The target is the molybdopterin synthase sulfur carrier subunit from Pseudomonadota: MITLLYFARLREALGTGQEQLAQPASVNTLGALRAHLAQRGGAWAKEMAEGRNLRAAVNQTVATADTPVSDGDEVAFFPPVTGG

The starting antibody Fv, numbered sequentially along its heavy (H:) and light (L:) chains, is: VH: EVQLVESGGGLVQPGGSLRLSCAASGFTISDSLMNWVRQAPGKGLEWVGEISNEVVNGTTHYAESVKGRFTISRDDSKNSLYLQMNSLKTEDTAVYYCARDPYLDDDIDDEHYGEMPWGQGTTVTVSS VL: DIVMTQTPLSLSVTPGQPASISCKSSQSSPIYPEINDFNWVLQKPGQSPQRLIYEVSNRVSGVPDRFSGSGSGTDFTLKISRVEAEDVGVYYCMQMFKRLTFGQGTKLEIK

Modelled complex:
């Protein structure tokens, strides 16, 4: 199981802050995971779209599309930091 | 107009049970993360728990103080949220609010943008 | 778990004067400076809570511009430039990291 976390306005737009996902066999990187989630449609397709400015971390380390994802990982998605 | 209305509060003895309801109108809860938040008399706000939307099978999370005793459920066909409270303790005495996570869609210019709707609350008193 | 500590817990202000409320979160991590999900909530006397500020500094639609939020990391501040009678109530900081977490509240009164 992969633990998925959604923060800030992403949590609000998707209607969830946390979920457990059984890792699909074809999903081995962060980029593939993001594309898999986008296939849910609706708000997921919009928010997870490739052109959407979205940040991610795997096991609390900032990640890129090529970052590996494995069973037991914690993957967080969140919008970029705004100035403050 | 967006509204949330809690009901089902009342006086109950320790060890008893109550079921609270939260009826939504002016929006459809099916896409929303919903929360229960309580406020003991003269105290601050305390998160009780949440339920995610049906896309993620209505996954629930609870505050440690209520875990195993309280159960959150939703019925999207009735546009309603529920809190089943079992094995009630005097420490559970509070006003109970339901609250929707904010509705943020950056493609919509809404006069209510960024709001987090709360109900008026329903009072639960646990006393012998 | 995140603990959110507000100061002061009570504030008595002459109308027209400024007010400032601080909130400190117990949590910091390598990814937490990039997560900007810090909020301010007001509960007016006899009313349900309402969100004033989201994502540190953004006012909810309809919130007067005399309210401003700021901060970063673990330290956040709500300021009211000129307090009005309608501003009385209890102010809570709220963080939505995994779950809703509230500060203890700051009661604002008019003297």
């Amino acid at each position: 199981m992969i633990t998925l976390l959604y923060f800030a306005r992403l949590r609000e737009a998707l209607g969830t802050g946390q979920e457990q996902l059984a890792q699909p066999a074809s999903v081995n990187t962060l980029g593939a995971l993001r594309a898999h989630l986008a296939q849910r449609g609706g708000a997921w397709a919009k928010e997870m779209a490739e052109g959407r400015n979205l940040r991610a971390a795997v096991n609390q380390t900032v990640a890129t599309a090529d970052t590996p994802v494995s069973d037991g990982d914690e993957v967080a998605f969140f919008p970029p930091v705004t100035g403050g | 107009e967006v509204q949330l209305v809690e009901s089902g509060g009342g006086l109950v003895q320790p060890g008893g049970s109550l079921r609270l309801s939260c009826a939504a109108s002016g929006f459809t809860i099916s896409d929303s993360l919903m929360n229960w938040v309580r406020q003991a008399p003269g105290k601050g706000l305390e998160w009780v728990g949440e339920i995610s939307n049906e896309v993620v099978n209505g996954t629930t999370h609870y505050a440690e103080s209520v875990k195993g005793r309280f159960t959150i459920s939703r019925d999207d066909s009735k546009n309603s949220l529920y809190l089943q409270m079992n094995s009630l303790k005097t420490e559970d005495t509070a006003v109970y609010y339901c609250a929707r996570d904010p509705y943020l869609d950056d493609d919509i210019d809404d006069e209510h943008y960024g709001e987090m709707p709360w109900g008026q609350g329903t009072t639960v008193t646990v006393s012998s | 778990d995140i603990v959110m500590t507000q100061t002061p817990l009570s504030l008595s202000v002459t109308p027209g004067q400024p007010a400032s409320i601080s909130c400190k979160s117990s949590q910091s991590s390598p990814i937490y400076p990039e997560i900007n999900d810090f909020n301010w909530v007001l509960q007016k006397p006899g009313q349900s809570p309402q969100r004033l500020i989201y994502e540190v500094s953004n006012r909810v639609s309809g919130v007067p511009d005399r309210f401003s939020g700021s901060g970063s990391g673990t330290d956040f501040t709500l300021k009211i430039s000129r307090v009005e009678a309608e501003d009385v109530g209890v102010y809570y900081c709220m963080q939505m990291f995994k779950r809703l977490t509230f500060g203890q509240g700051t009661k604002l009164e008019i003297k």

Every structure and outcome here is computed by a structural model, so the effects are plausible but unmeasured.

Problem: What does H:P102H, in CDR-H3, do to binding?

Solution: Predicted affinity rises, and this mutant becomes the running best. The proline rests against the target's E12 (target residues carry no prefix), whereas the histidine only grazes it. Salt bridges from H:D106 to R9 and from H:D107 to K46 also disappear, so the contacts do not explain the gain.

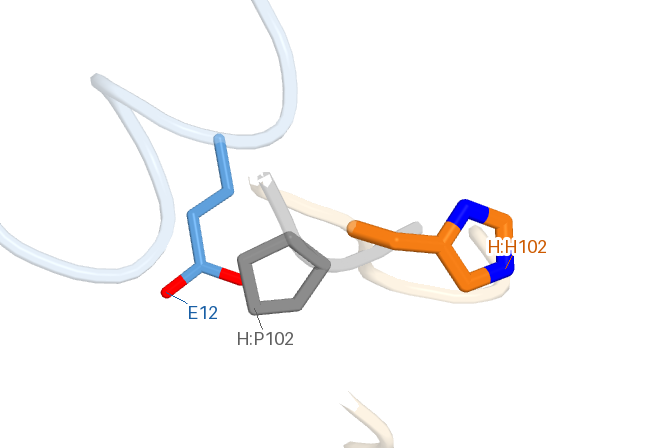
H:P102H beside target E12, with the old side chain gray, the new one orange and the target's residues blue. These views use one predicted model apiece and draw its polar contacts as dashes; the text follows the consensus of the predictions, so the two can differ.

Problem: How does H:S52E + H:D105G, spanning CDR-H2 and CDR-H3, compare with the running best?

Solution: Predicted binding is about the same, and neither change is kept. The glutamate preserves serine's contact with T16 and adds a hydrogen bond to the G17 backbone, while neither residue at H:105 has a steady partner. Elsewhere, L:K98 loses its salt bridge with E74, perhaps offsetting the new bond.

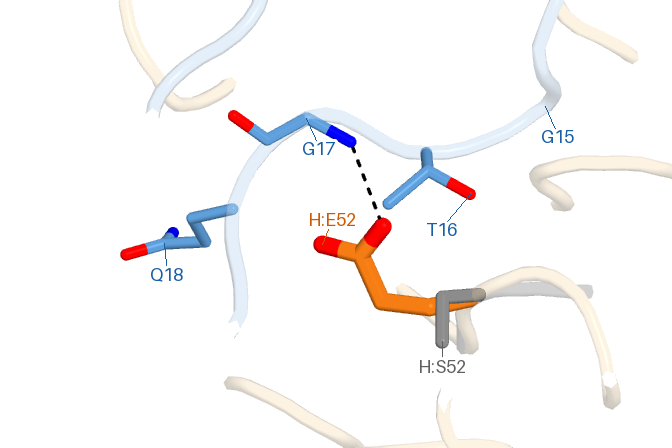
H:S52E with target G15, T16, G17 and Q18.

Problem: What follows when L:N36A trims a side chain in CDR-L1?

Solution: Predicted affinity holds level, so the asparagine stays. Its faint contact with V81 vanishes with alanine, and H:H102 gains a hydrogen bond to E12. The amide seems to contribute little in this setting.

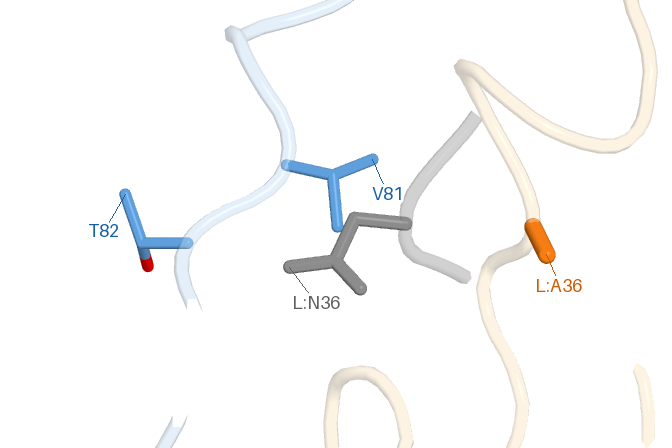
L:N36A near target V81 and T82.

Problem: Does swapping one isomer for another, H:L33I in CDR-H1, matter?

Solution: The change is predicted to diminish binding and is dropped. Both side chains lie against R11, G15 and T16, but H:V56 loses contact with W44. Isoleucine branches closer to the backbone, which may shift the fit of the neighboring loop.

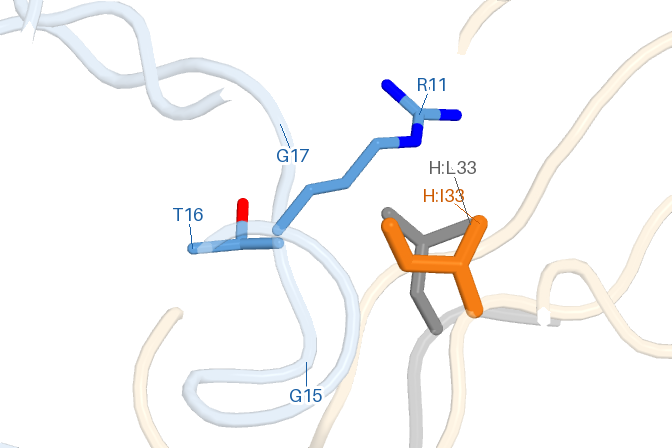
H:L33I with target R11, G15, T16 and G17.

Problem: What happens with L:I35M + L:K98D, in CDR-L1 and CDR-L3?

Solution: Predicted binding is weaker, and the running best stands. Isoleucine meets both F7 and F78, while methionine keeps only F7. Lysine touches target L5, makes a backbone hydrogen bond to R11 and pairs with E74; aspartate, shorter and charged like E74, merely brushes R11 and Q18. L:D37 also comes close to the like-charged E12. New contacts of L:Y32 with A57 and L:E34 with F78 apparently cannot compensate, and either change could be responsible.

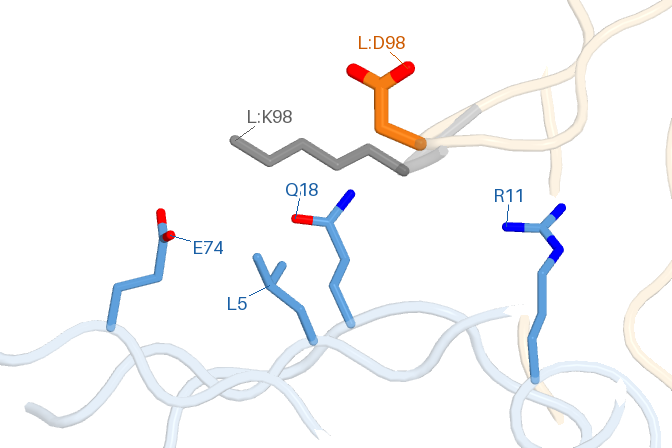
L:K98D among target L5, R11, Q18 and E74.

Problem: H:D101E + L:E34Q lengthens an acid in CDR-H3 and neutralizes one in CDR-L1. What is the result?

Solution: The pair is predicted to boost binding, and both changes carry forward. H:E101 keeps the salt bridge with R11, while L:34 trades a salt bridge with R55 for contact with V81. The longer acid may reach R11 more comfortably, or the neutral amide may suit a nonpolar neighbor, but this mutant cannot separate the two.

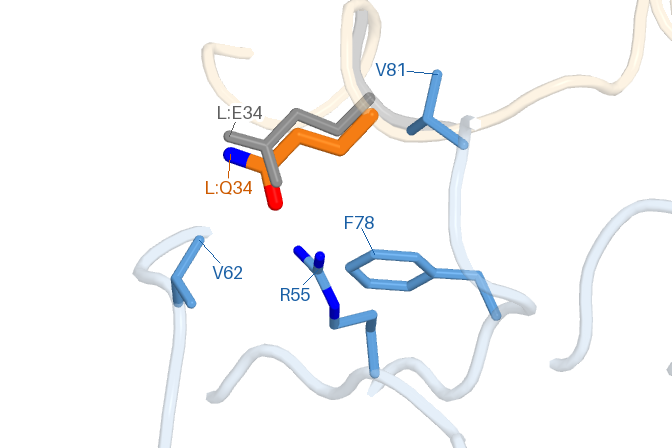
L:E34Q with target R55, V62, F78 and V81.

Problem: How does L:P33K + L:K98L fare, adding a lysine to CDR-L1 and removing one from CDR-L3?

Solution: Predicted binding is stronger, making this the running best. Neither residue at L:33 holds the target steadily. At L:98, leucine reproduces lysine's contact with target L5 and its backbone hydrogen bond to R11, so neither interaction requires a charge. These unchanged contacts leave the improvement unexplained.

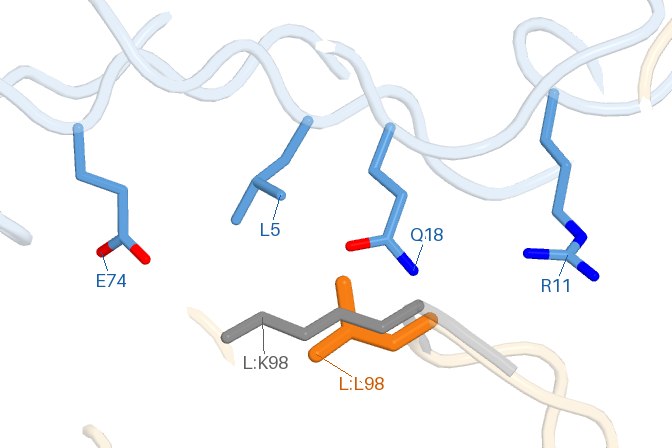
L:K98L among target L5, R11, Q18 and E74.

Problem: What comes of placing two leucines in CDR-L1 with L:I35L + L:D37L?

Solution: Predicted affinity hardly moves, and both are set aside. L:L35 still lies against F7 and F78, suggesting that either branched hydrophobe can serve these rings. L:L37 keeps the contact with A8 and adds F7. Elsewhere, H:L104 gains contact with E12 while L:I31 loses F78, so packing seems to be redistributed without net benefit.

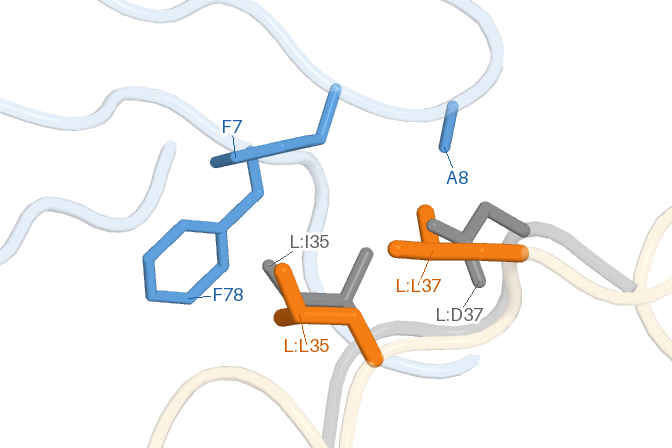
L:I35L + L:D37L with target F7, A8 and F78.

Problem: What does a positive charge in CDR-L3 do when L:L98R arrives alone?

Solution: Predicted binding is essentially unchanged, and leucine remains. Arginine retains the contacts with target L5 and R11, adding a backbone hydrogen bond to Q18 and a salt bridge with E74. Hydrogen bonds also appear from H:Y103 to E12 and from L:E55 to R9. Polar groups must shed water to pair up, and that cost may cancel what they gain here.

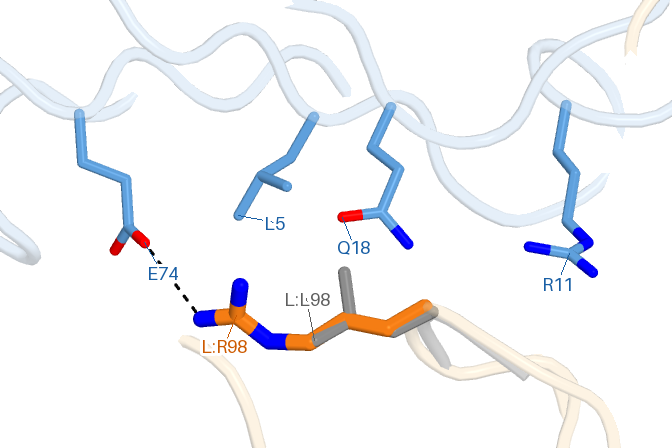
L:L98R among target L5, R11, Q18 and E74.

Problem: Where does H:Y103I + L:Q34E, in CDR-H3 and CDR-L1, leave the design?

Solution: It stays about level in predicted affinity, so neither change is adopted. Tyrosine covers E12 and A13 on a target helix, whereas isoleucine reaches only E12. At L:34, glutamine skims R55 and V81, and glutamate skims just V81. Both positions appear to tolerate some variation, although opposing effects could be hidden.

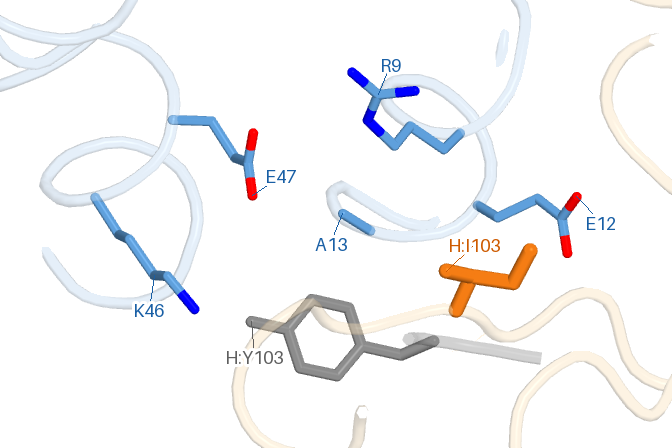
H:Y103I with target R9, E12, A13, K46 and E47.

Problem: What if H:E50D + H:V55A shortens two side chains in CDR-H2?

Solution: No real change in binding is predicted, and the running best is retained. Aspartate still forms the salt bridge with R11, and alanine still meets W44, so the smaller residues seem to do the same jobs. Farther away, H:D105 pairs with R52 but approaches the like-charged E47, and L:E55 bonds to the R9 backbone.

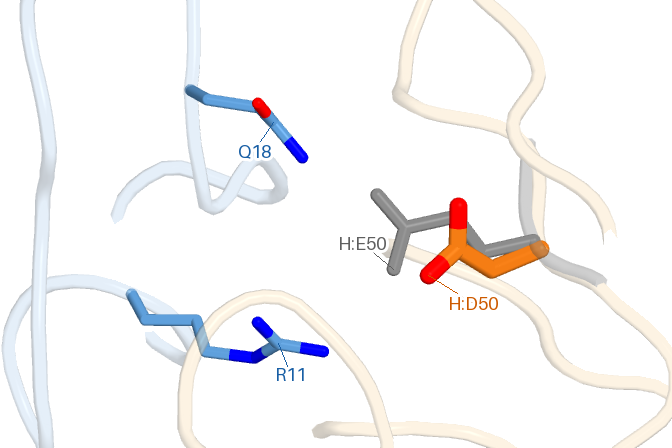
H:E50D beside target R11 and Q18.

Problem: How does the design respond to H:D31T + H:S52A, in CDR-H1 and CDR-H2?

Solution: Predicted binding is much as before, and the pair is left behind. Either residue at H:31 makes only glancing contact with target L14 and G15. Alanine sits against T16 as serine does, which suggests that the hydroxyl at H:52 is dispensable.

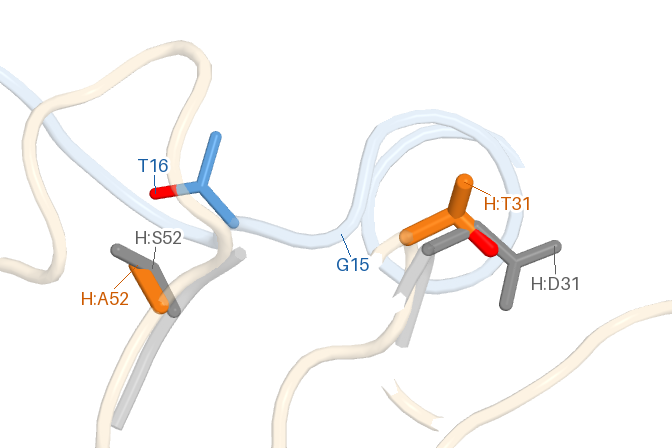
H:D31T + H:S52A near target G15 and T16.

Problem: What is the effect of H:I108E + L:L98K, which puts charges into CDR-H3 and CDR-L3?

Solution: Predicted affinity is about equal, so the running best keeps its isoleucine and leucine. H:108 has no lasting target contact in either form. Lysine preserves the contacts with target L5 and R11 and adds a backbone hydrogen bond to Q18 and a salt bridge with E74. As with arginine, reaching E74 brings no evident advantage.

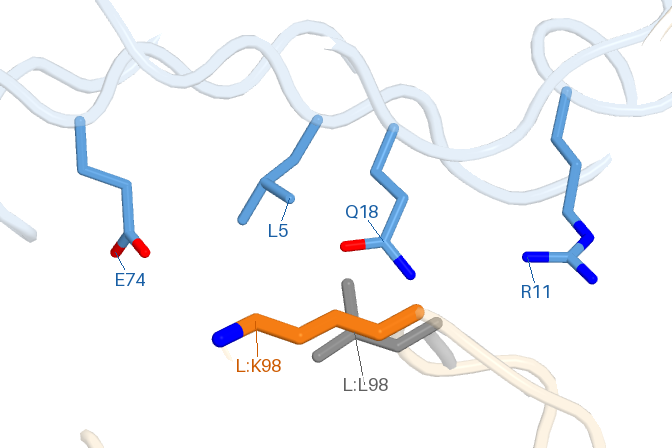
L:L98K among target L5, R11, Q18 and E74.

Problem: What about H:D105Y + L:I35N, an aromatic ring in CDR-H3 and an amide in CDR-L1?

Solution: Predicted affinity falls, and the mutant is discarded. Tyrosine replaces a salt bridge to K46 with packing against A13, K46 and E47. Asparagine gives up F7 and F78 for a slight touch on V81, and L:Y32 loses target L5. A small polar group is probably a poor match for the two phenylalanines, though the tyrosine may share the blame.

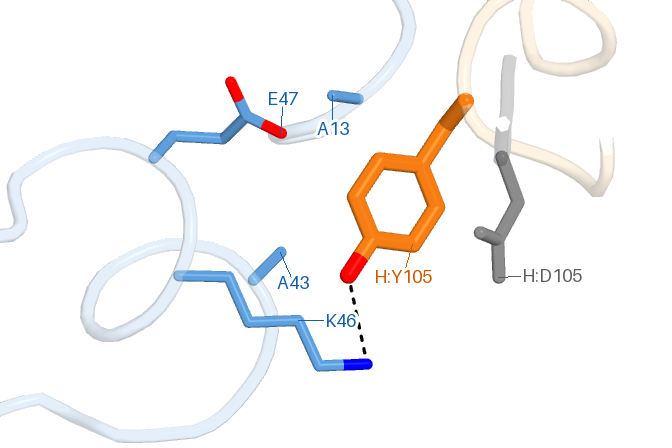
H:D105Y with target A13, A43, K46 and E47, the old binder laid onto the new pose.

Problem: How does H:L104Y + L:R99G, enlarging a CDR-H3 side chain and removing one from CDR-L3, turn out?

Solution: This mutant is predicted to boost binding and becomes the running best. Neither residue at H:104 engages the target steadily, and L:99 only grazes R11 before and after. Elsewhere, L:E55 gains a hydrogen bond to the R9 backbone, H:E101 nears the like-charged E12, and L:Y32 loses target L5. The contacts offer no clear cause, though altered loop shape is possible.

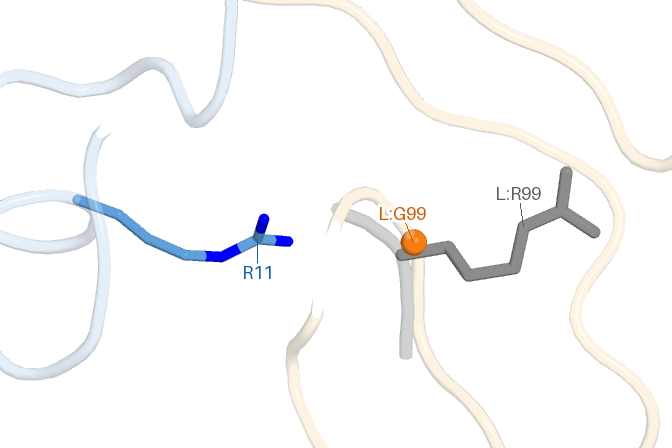
L:R99G beside target R11.

Problem: What do two basic residues, H:G114R + L:L98K, bring to CDR-H3 and CDR-L3?

Solution: Predicted binding is stronger, and both changes are kept. Where glycine has no steady contact, arginine lies along R9 and forms a salt bridge with E12. Lysine keeps target L5, leans on Q18 and moves its backbone hydrogen bond from Q18 to R11. H:E50 also bonds to Q18, and H:D105 pairs with R52 while nearing E47. Arginine's pairing with E12 is a plausible contributor, but it is never tested alone, so the gain belongs to the pair.

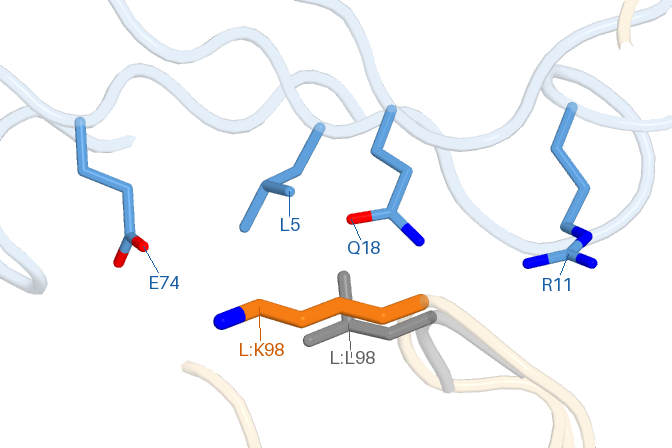
L:L98K with target L5, R11, Q18 and E74.

The overall best carries H:D101E + H:P102H + H:L104Y + H:G114R + L:P33K + L:E34Q + L:R99G, with L:98 back at its starting lysine. Its predicted binding is far stronger than that of the start, and its interface is modelled with confidence. Its sequence is: VH: EVQLVESGGGLVQPGGSLRLSCAASGFTISDSLMNWVRQAPGKGLEWVGEISNEVVNGTTHYAESVKGRFTISRDDSKNSLYLQMNSLKTEDTAVYYCAREHYYDDDIDDEHYREMPWGQGTTVTVSS VL: DIVMTQTPLSLSVTPGQPASISCKSSQSSPIYKQINDFNWVLQKPGQSPQRLIYEVSNRVSGVPDRFSGSGSGTDFTLKISRVEAEDVGVYYCMQMFKGLTFGQGTKLEIK

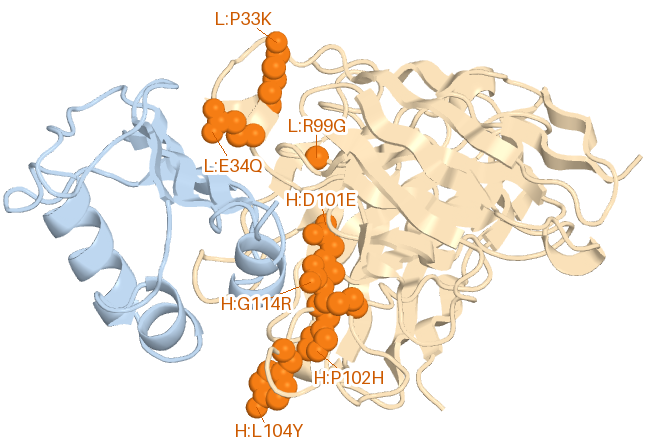
The whole final complex, with the target pale blue, the binder pale orange and the side chains that differ from the start as orange spheres.

The predictions favor a binder that meets the target's helical R11 and E12 with complementary charges: acids at H:50 and H:101 for R11, and arginines at H:114 and L:51 for E12. An acid at H:105 can pair with K46 and R52, although a mutant with glycine there holds level.

They also favor hydrophobic cover for F7 and F78 on the target's strands, with isoleucine or leucine at L:35, supported by L:I31, L:Y32 and L:F97. Against the loop at G15 and T16, leucine is preferred at H:33, with H:N53 hydrogen bonding to the target's backbone. At L:98, leucine, lysine and arginine all reach target L5, so a long carbon stretch appears to matter more than positive charge.

The predictions argue against isoleucine at H:33 and, less certainly because they come in pairs, against methionine or asparagine at L:35, aspartate at L:98 and tyrosine at H:105. An extra salt bridge or hydrogen bond does not reliably raise predicted affinity, and some predicted gains come with no new contact at the changed positions.